# Antibody mutations against BsuPI

The binder, an antibody Fv, covers a surface of strands and adjoining loops on a Bacillus protein containing the intracellular proteinase inhibitor BsuPI domain.

Target: MENQEVVLSVDAIQEPEQIKFNMSLKNQSERAVEFQFSTGQKFELVVYDSDNKERYRYSKDKMFTQAFQNMTLEPGETYDFSDVWKEVPEPGTYEVKVTFKGKAENLKQVQAVQEFEVK

Starting design: VH: EVQLVESGGGLVQPGGSLRLSCAASGFTFRYSMMNWVRQAPGKGLEWVGEIINIFGKYTTHYAESVKGRFTISRDDSKNSLYLQMNSLKTEDTAVYYCARFDPGGFPPSSRKPQEDPWGQGTTVTVSS VL: DIVMTQTPLSLSVTPGQPASISCKSSQSLLSSDGYTALNWVLQKPGQSPQRLIYEVSNRDSGVPDRFSGSGSGTDFTLKISRVEAEDVGVYYCMQLFGLPTFGQGTKLEIK

The predicted pose of the binder on its target:
């Protein structure tokens, strides 16, 4: 079983009028990982319903800087971030996909997928 | 100590060429977005261009006033930044600075920005 | 290109008096990830430029607290509560939202 150097997780939490997504990016390796970003958009987050229809996208109607950026994630370091979908959709099963937009040398693009229920 | 030192300025005729160098020390040069900025006598600062290394793929951007005439390059093994200036015009007369700019951003909530070092500048005079 | 417009272009200030410099951008400098890409840069006489304020309002190390930055969106202000002789120089606003650009500069002098 191949160990992942950097792991992304997502947890969807239903609140009274919204769905909150909590993400965590962790460097599980013993080396610092340098991430490069081509814009200010650090992640993408998309929610699909049970028919695989896109219901929410983090980047929709947003503007980001066009400047390149770098970030170092030190060994064992964790960065937490979040997003909010400001409505509660009809009850059912949904899937959230998160893509970290940073690129790192010799590392596959870091992604997370999580099913969640809306009541 | 973080330092940037420019060299290679001088007097050149219109239509001529000149190559500027910038030596960097005290920071991880390979991961830095490097810039050239110029200042004509008695005038303000004008951004000239930028270069970043994305894992061996170099991306550059230039101000419209120099596009097609100036080329920015870097040698990350020597911590060096270069500006090749061709087809020089009298309007290119300026002090040329190399600089590192931190555009901000990540990590979002607690990041302390890096220094934005500037070199001392090197003077280019384009005159017949 | 994002155009940065400073006013005034020149200030002559009695020591101990306040100074205020305005900077307007041709488009919003707010990135949707939450930061505003606006810096202030000072060039003292005979010196290279140096950053004073980053991300609108944050003073760099060693910058006296009489300097303050404020603003949002497209409108930004640098204030000096009590001008001192060492504050003379040319002040530039600078944006890093797109390809970097500077305002025209504001020359601060003591009268």
């Amino acid at each position: 079983m191949e160990n992942q150097e950097v792991v992304l997780s997502v947890d969807a939490i239903q609140e009274p009028e919204q769905i909150k997504f909590n993400m965590s990016l962790k460097n599980q390796s013993e080396r610092a990982v340098e991430f490069q970003f081509s814009t200010g958009q650090k992640f993408e987050l998309v929610v699909y319903d049970s028919d695989n229809k896109e219901r929410y996208r983090y980047s929709k109607d947003k503007m980001f800087t066009q400047a390149f950026q770098n970030m170092t994630l030190e060994p064992g370091e964790t960065y937490d971030f979040s997003d909010v979908w400001k409505e509660v959709p009809e009850p059912g099963t949904y899937e959230v996909k998160v893509t970290f937009k940073g690129k790192a040398e010799n590392l596959k693009q870091v992604q997370a997928v999580q099913e969640f229920e809306v009541k | 100590e973080v330092q940037l030192v420019e060299s290679g300025g001088g007097l050149v005729q219109p239509g001529g060429s000149l190559r500027l160098s910038c030596a960097a020390s005290g920071f991880t040069f390979r991961y830095s977005m490097m810039n050239w900025v110029r200042q004509a006598p008695g005038k303000g600062l004008e951004w000239v261009g930028e270069i970043i290394n994305i894992f061996g793929k170099y991306t550059t951007h230039y101000a419209e006033s120099v596009k097609g005439r100036f080329t920015i390059s870097r040698d990350d093994s020597k911590n060096s930044l270069y500006l090749q200036m061709n087809s020089l015009k009298t309007e290119d007369t300026a002090v040329y600075y190399c600089a590192r700019f931190d555009p901000g951003g990540f990590p979002p909530s607690s990041r302390k920005p890096q220094e934005d070092p500037w070199g001392q500048g090197t003077t280019v005079t384009v005159s017949s | 290109d994002i155009v940065m417009t400073q006013t005034p272009l020149s200030l002559s200030v009695t020591p101990g008096q306040p100074a205020s410099i305005s900077c307007k951008s041709s488009q919003s400098l707010l990135s949707s990830d939450g930061y505003t890409a606006l810096n202030w840069v000072l060039q003292k006489p005979g010196q290279s430029p140096q950053r004073l304020i980053y991300e609108v309002s944050n003073r760099d190390s060693g910058v006296p607290d009489r300097f303050s930055g404020s603003g949002s969106g497209t409108d930004f202000t640098l204030k000096i509560s009590r001008v001192e002789a060492e504050d003379v120089g040319v002040y530039y606003c600078m944006q890093l939202f797109g390809l970097p650009t500077f305002g025209q500069g504001t020359k601060l002098e003591i009268k």

Binder residues carry H: (heavy) or L: (light), target residues have no prefix, and numbering is sequential along each chain. Each mutant is made from and compared with the template, the best design so far. All structures and binding outcomes here are computed, not measured.

## L:F97→L

Problem: Can leucine replace this CDR-L3 phenylalanine?

Solution: Predicted binding is far weaker. L:F97 rests against M63, F64 and T65 and shares a backbone hydrogen bond with Q66. The mutant cannot be placed reliably, suggesting that the ring helps anchor this loop.

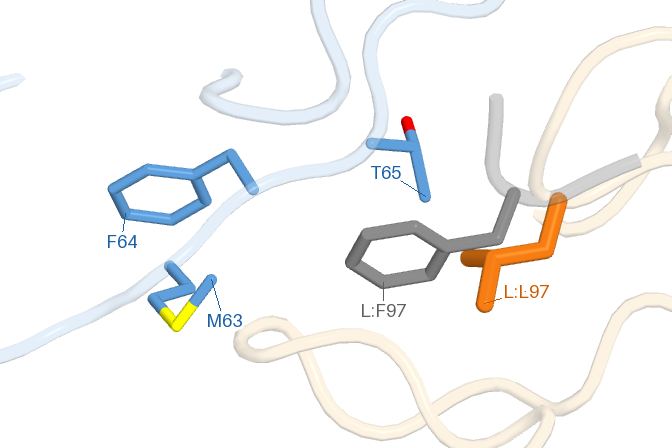
L:F97→L beside M63, F64 and T65, with the old side chain gray, the new orange and target residues blue. These views use one predicted model apiece and draw its polar contacts as dashes; only those that persist from model to model count as bonds in the text.

## L:F97→V

Problem: How does valine fare there?

Solution: It scores far below the template. No dependable binding geometry emerges; like leucine, valine probably offers the loop too little surface.

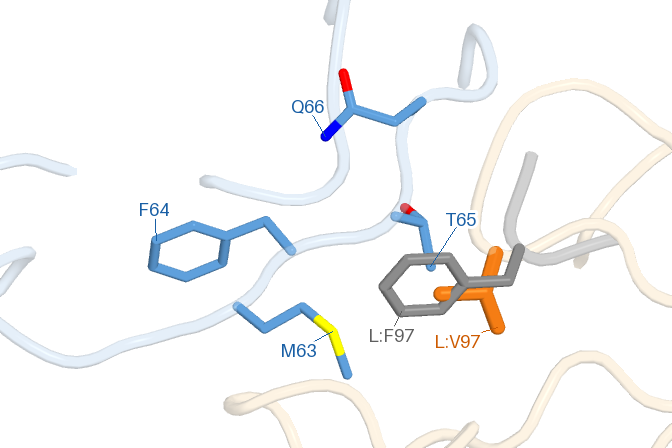
L:F97→V beside M63, F64, T65 and Q66.

## L:S32→G

Problem: What follows from removing this CDR-L1 side chain?

Solution: Predicted binding is stronger, and this becomes the template. Glycine keeps the backbone-to-backbone hydrogen bond with M63 but gives up serine's side-chain bond and its contacts with K62 and F64. The H:R30 salt bridge to E105 also disappears. Glycine's flexibility may let the backbones pair more comfortably.

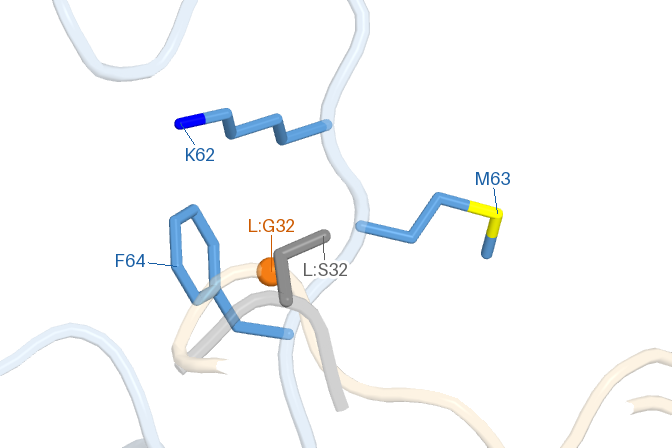
L:S32→G beside K62, M63 and F64.

## H:M33→Y, H:N53→Y, H:F55→K, L:D33→F

Problem: What do three new aromatics and a lysine do?

Solution: Together they are predicted to be very damaging. In the template, L:D33 pairs with K42, H:N53 hydrogen-bonds to Q36, and H:F55 lies against Q36 and K103–E105. The mutant's placement is uncertain, and no single mutation can be blamed.

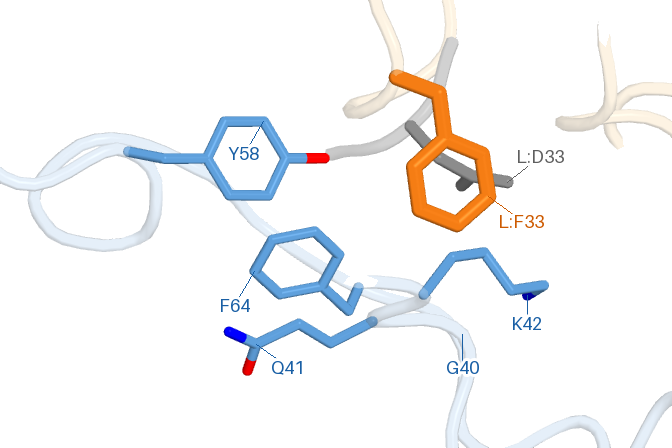
L:D33→F beside K42, Y58 and F64.

## L:S31→N

Problem: Does asparagine suit this CDR-L1 position?

Solution: The mutant scores below the template. Asparagine keeps serine's hydrogen bond to the T65 backbone, adds one to G40 and touches F64. Elsewhere, L:F97 loses M63 and Q66, and H:G104 loses its bond to Q69. These losses may outweigh the gains here.

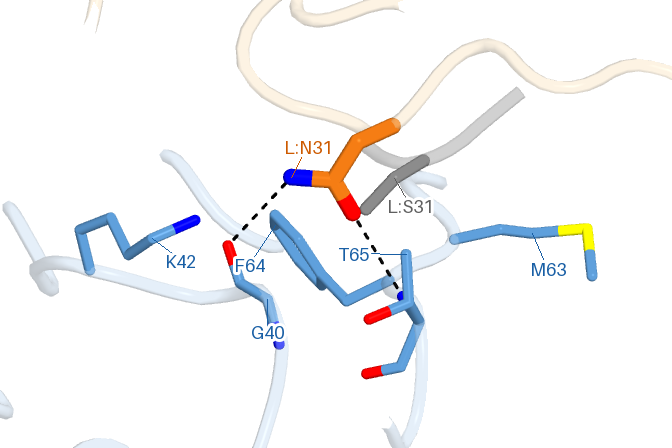
L:S31→N beside G40, F64 and T65.

## H:N53→Q, L:S31→F, L:L96→Y, L:F97→L

Problem: How does this combination compare?

Solution: Predicted binding is much weaker, with no trustworthy complex to inspect. L:F97→L, damaging alone in the earlier prediction, may be sufficient cause. L:F31 also lacks the hydroxyl that bonded to T65.

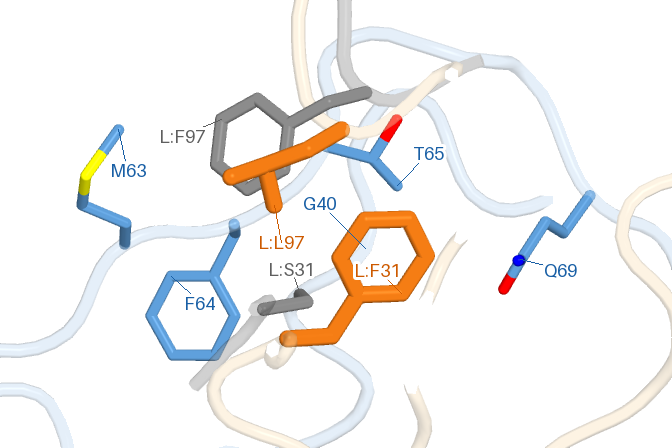
L:F97→L and L:S31→F beside G40, M63, F64 and T65.

## L:G32→F

Problem: What if this glycine becomes phenylalanine?

Solution: The mutation is predicted to be very harmful. The M63 backbone bond survives and the ring meets Y58, K62 and F64, while H:F55 loses Q36 and H:G104 loses Q69. Contacts alone do not explain the drop, but glycine, serine and phenylalanine rank as though smaller is better here.

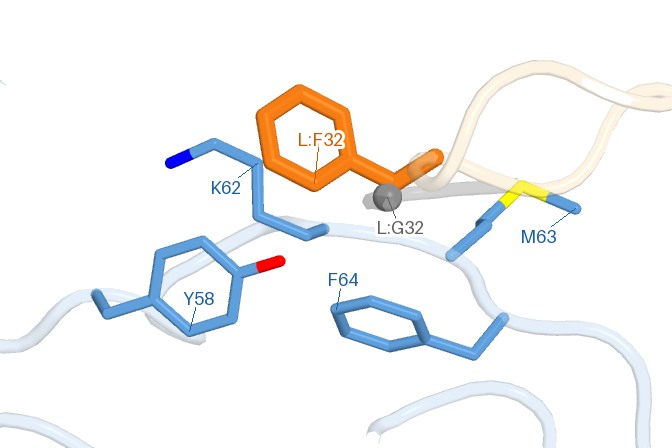
L:G32→F beside Y58, K62, M63 and F64.

## H:Y31→N, H:M33→E, L:G32→S, L:F97→L

Problem: What results from changing CDR-H1 alongside these light-chain positions?

Solution: The mutant scores far below the template and has no reliable docked arrangement. Both light-chain mutations install residues disfavored in single comparisons, which plausibly explains the result; the heavy-chain effects remain unresolved.

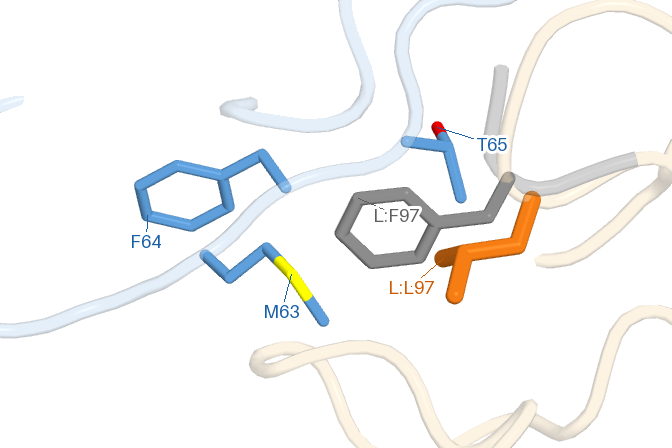
L:F97→L beside M63, F64 and T65.

## H:S109→K, L:S31→D, L:D33→G, L:A37→Y

Problem: What comes of moving CDR-L1's aspartate while adding lysine and tyrosine?

Solution: The set is predicted to be advantageous and is carried forward. L:D31 keeps the T65 backbone bond and adds contact with F64, while L:Y37 settles against T65, which alanine only grazed. L:G33 surrenders the K42 salt bridge, and L:F97 loses M63 and F64. H:K109, like the serine it replaces, makes no lasting contact, but neighboring H:S110 now engages Y79 and D80. The credit cannot be divided.

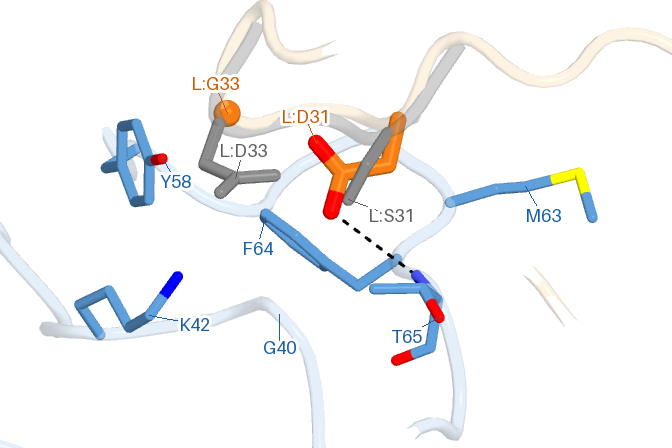
L:S31→D and L:D33→G beside K42, Y58, F64 and T65.

## H:Y31→T

Problem: Does exchanging this CDR-H1 tyrosine for threonine matter?

Solution: It is predicted to be tolerated, scoring about level with the template, which keeps tyrosine. Both residues touch E34 and make a backbone hydrogen bond to N70, so the ring appears dispensable.

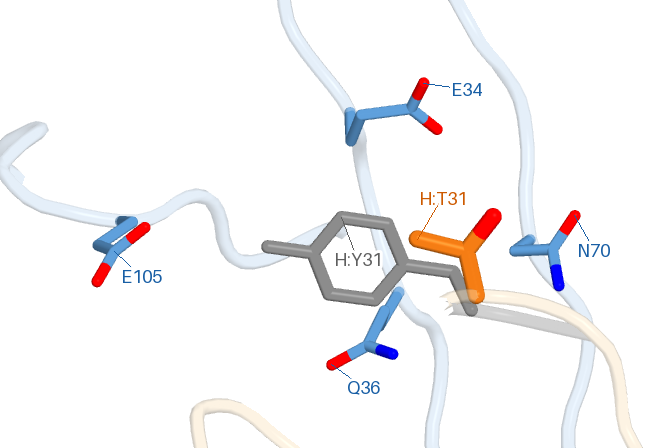
H:Y31→T beside E34 and N70.

## H:I52→T, H:N53→Y, H:P103→S, L:D31→M

Problem: Where does this mutant rank?

Solution: It scores far below the template, and its modelled position is unreliable. H:I52 had rested on F68, H:P103 on Q69, and L:D31 had bonded to T65. Less nonpolar surface on the heavy chain, or methionine's inability to replace that bond, could contribute.

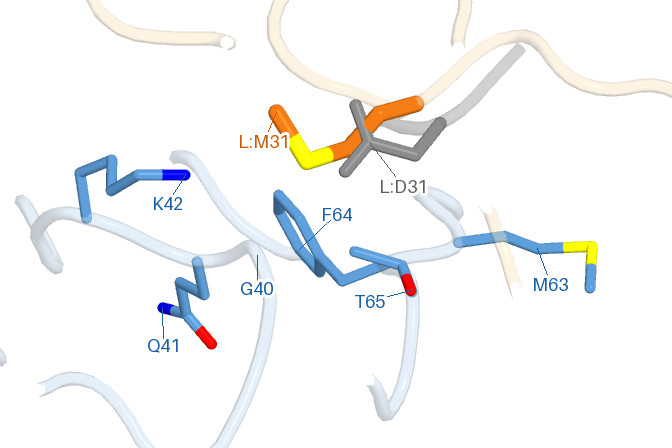
L:D31→M beside G40, F64 and T65.

## H:I54→L, H:K109→S, H:S110→G, L:D31→E

Problem: What does a longer acid do alongside these heavy-chain mutations?

Solution: Predicted binding is stronger, making this the template. L:E31 retains the F64 and T65 contacts and reaches G40, while H:M33 gains F68 and Q69. H:L54 and H:G110 lose their predecessors' contacts, and H:S109 only brushes Y79. Glutamate's reach may help, but it is not tested alone.

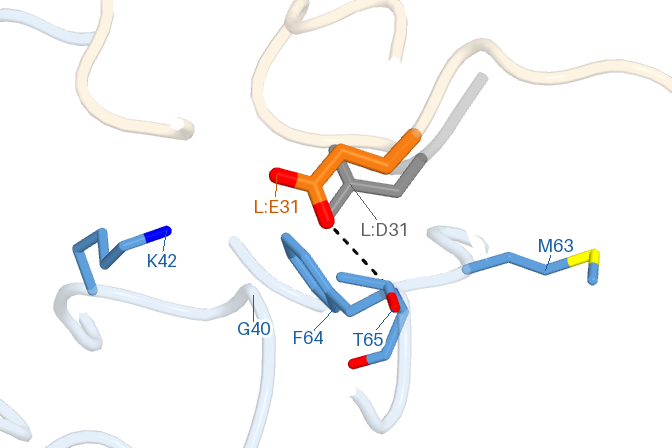
L:D31→E beside G40, F64 and T65.

## H:G105→L, H:F106→H, L:E31→Q, L:F97→Q

Problem: How do these CDR-H3 mutations combine with two light-chain glutamines?

Solution: They are predicted to be highly damaging. H:F106 had nestled among F37, K42, Q69, N70, M71 and Y79; histidine holds none of these, although H:L105 takes over part of the patch. L:Q31 and L:Q97 keep their T65 hydrogen bonds, but L:Q97 loses the ring's packing. Removing the phenylalanines is a plausible cause.

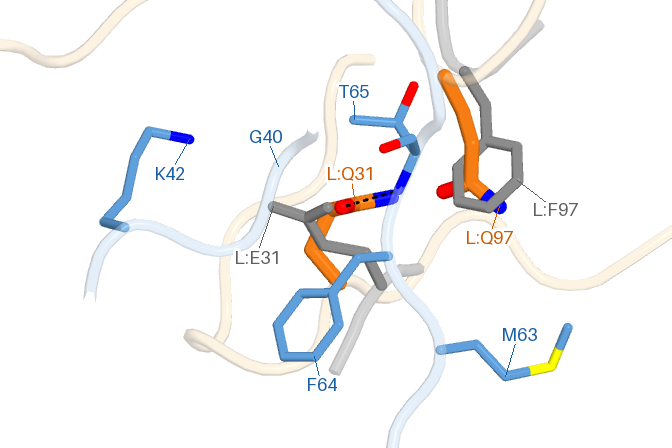
L:E31→Q and L:F97→Q beside G40, F64 and T65.

## H:R30→N, H:I52→L, H:F106→V, L:Y37→H

Problem: What is the net effect of these mutations across four loops?

Solution: Predicted binding is far weaker. H:N30 loses the E105 salt bridge, and H:V106 reaches only Q69 and M71. L:H37 merely skims T65 and Q69, where tyrosine packed and hydrogen-bonded respectively. H:L52 still meets F68, so the other, shortened side chains seem likelier causes.

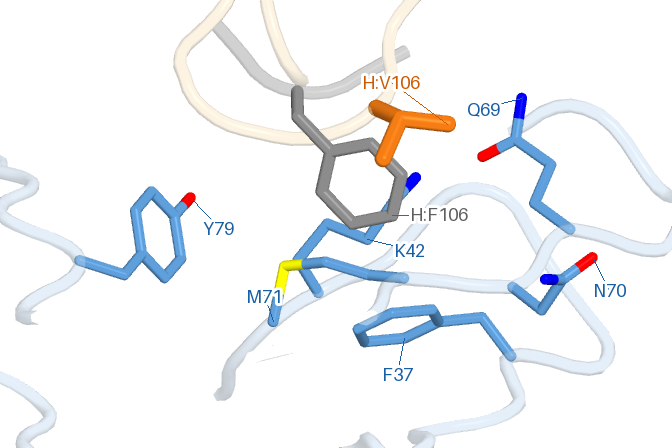
H:F106→V beside F37, K42, Q69, M71 and Y79.

## What this target wants from a binder

The best design overall scores far above the start and has a confidently predicted interface. It carries H:I54→L, H:S110→G, L:S31→E, L:S32→G, L:D33→G and L:A37→Y.

Final design: VH: EVQLVESGGGLVQPGGSLRLSCAASGFTFRYSMMNWVRQAPGKGLEWVGEIINLFGKYTTHYAESVKGRFTISRDDSKNSLYLQMNSLKTEDTAVYYCARFDPGGFPPSGRKPQEDPWGQGTTVTVSS VL: DIVMTQTPLSLSVTPGQPASISCKSSQSLLEGGGYTYLNWVLQKPGQSPQRLIYEVSNRDSGVPDRFSGSGSGTDFTLKISRVEAEDVGVYYCMQLFGLPTFGQGTKLEIK

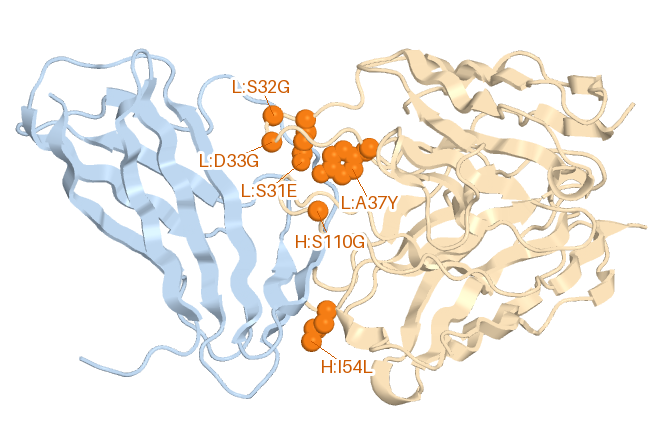
The final complex, with the target pale blue, the binder pale orange and side chains differing from the start as orange spheres.

Along the M63–T65 loop, the predictions favor phenylalanine at L:97 and glycine at L:32, both supported by single mutations. Grouped mutations suggest an acidic hydrogen-bonding residue at L:31 and tyrosine at L:37 to span T65 and Q69. They also point to a large hydrophobic ring at H:106 against F37, M71 and Y79, a nonpolar H:52 against F68, and arginine at H:30 opposite E105.

The H:Y31 ring and the salt bridge to K42 appear optional. The predictions disfavor smaller aliphatic residues at L:97, bulk at L:32 and asparagine at L:31. Extra local contacts alone do not ensure stronger predicted binding.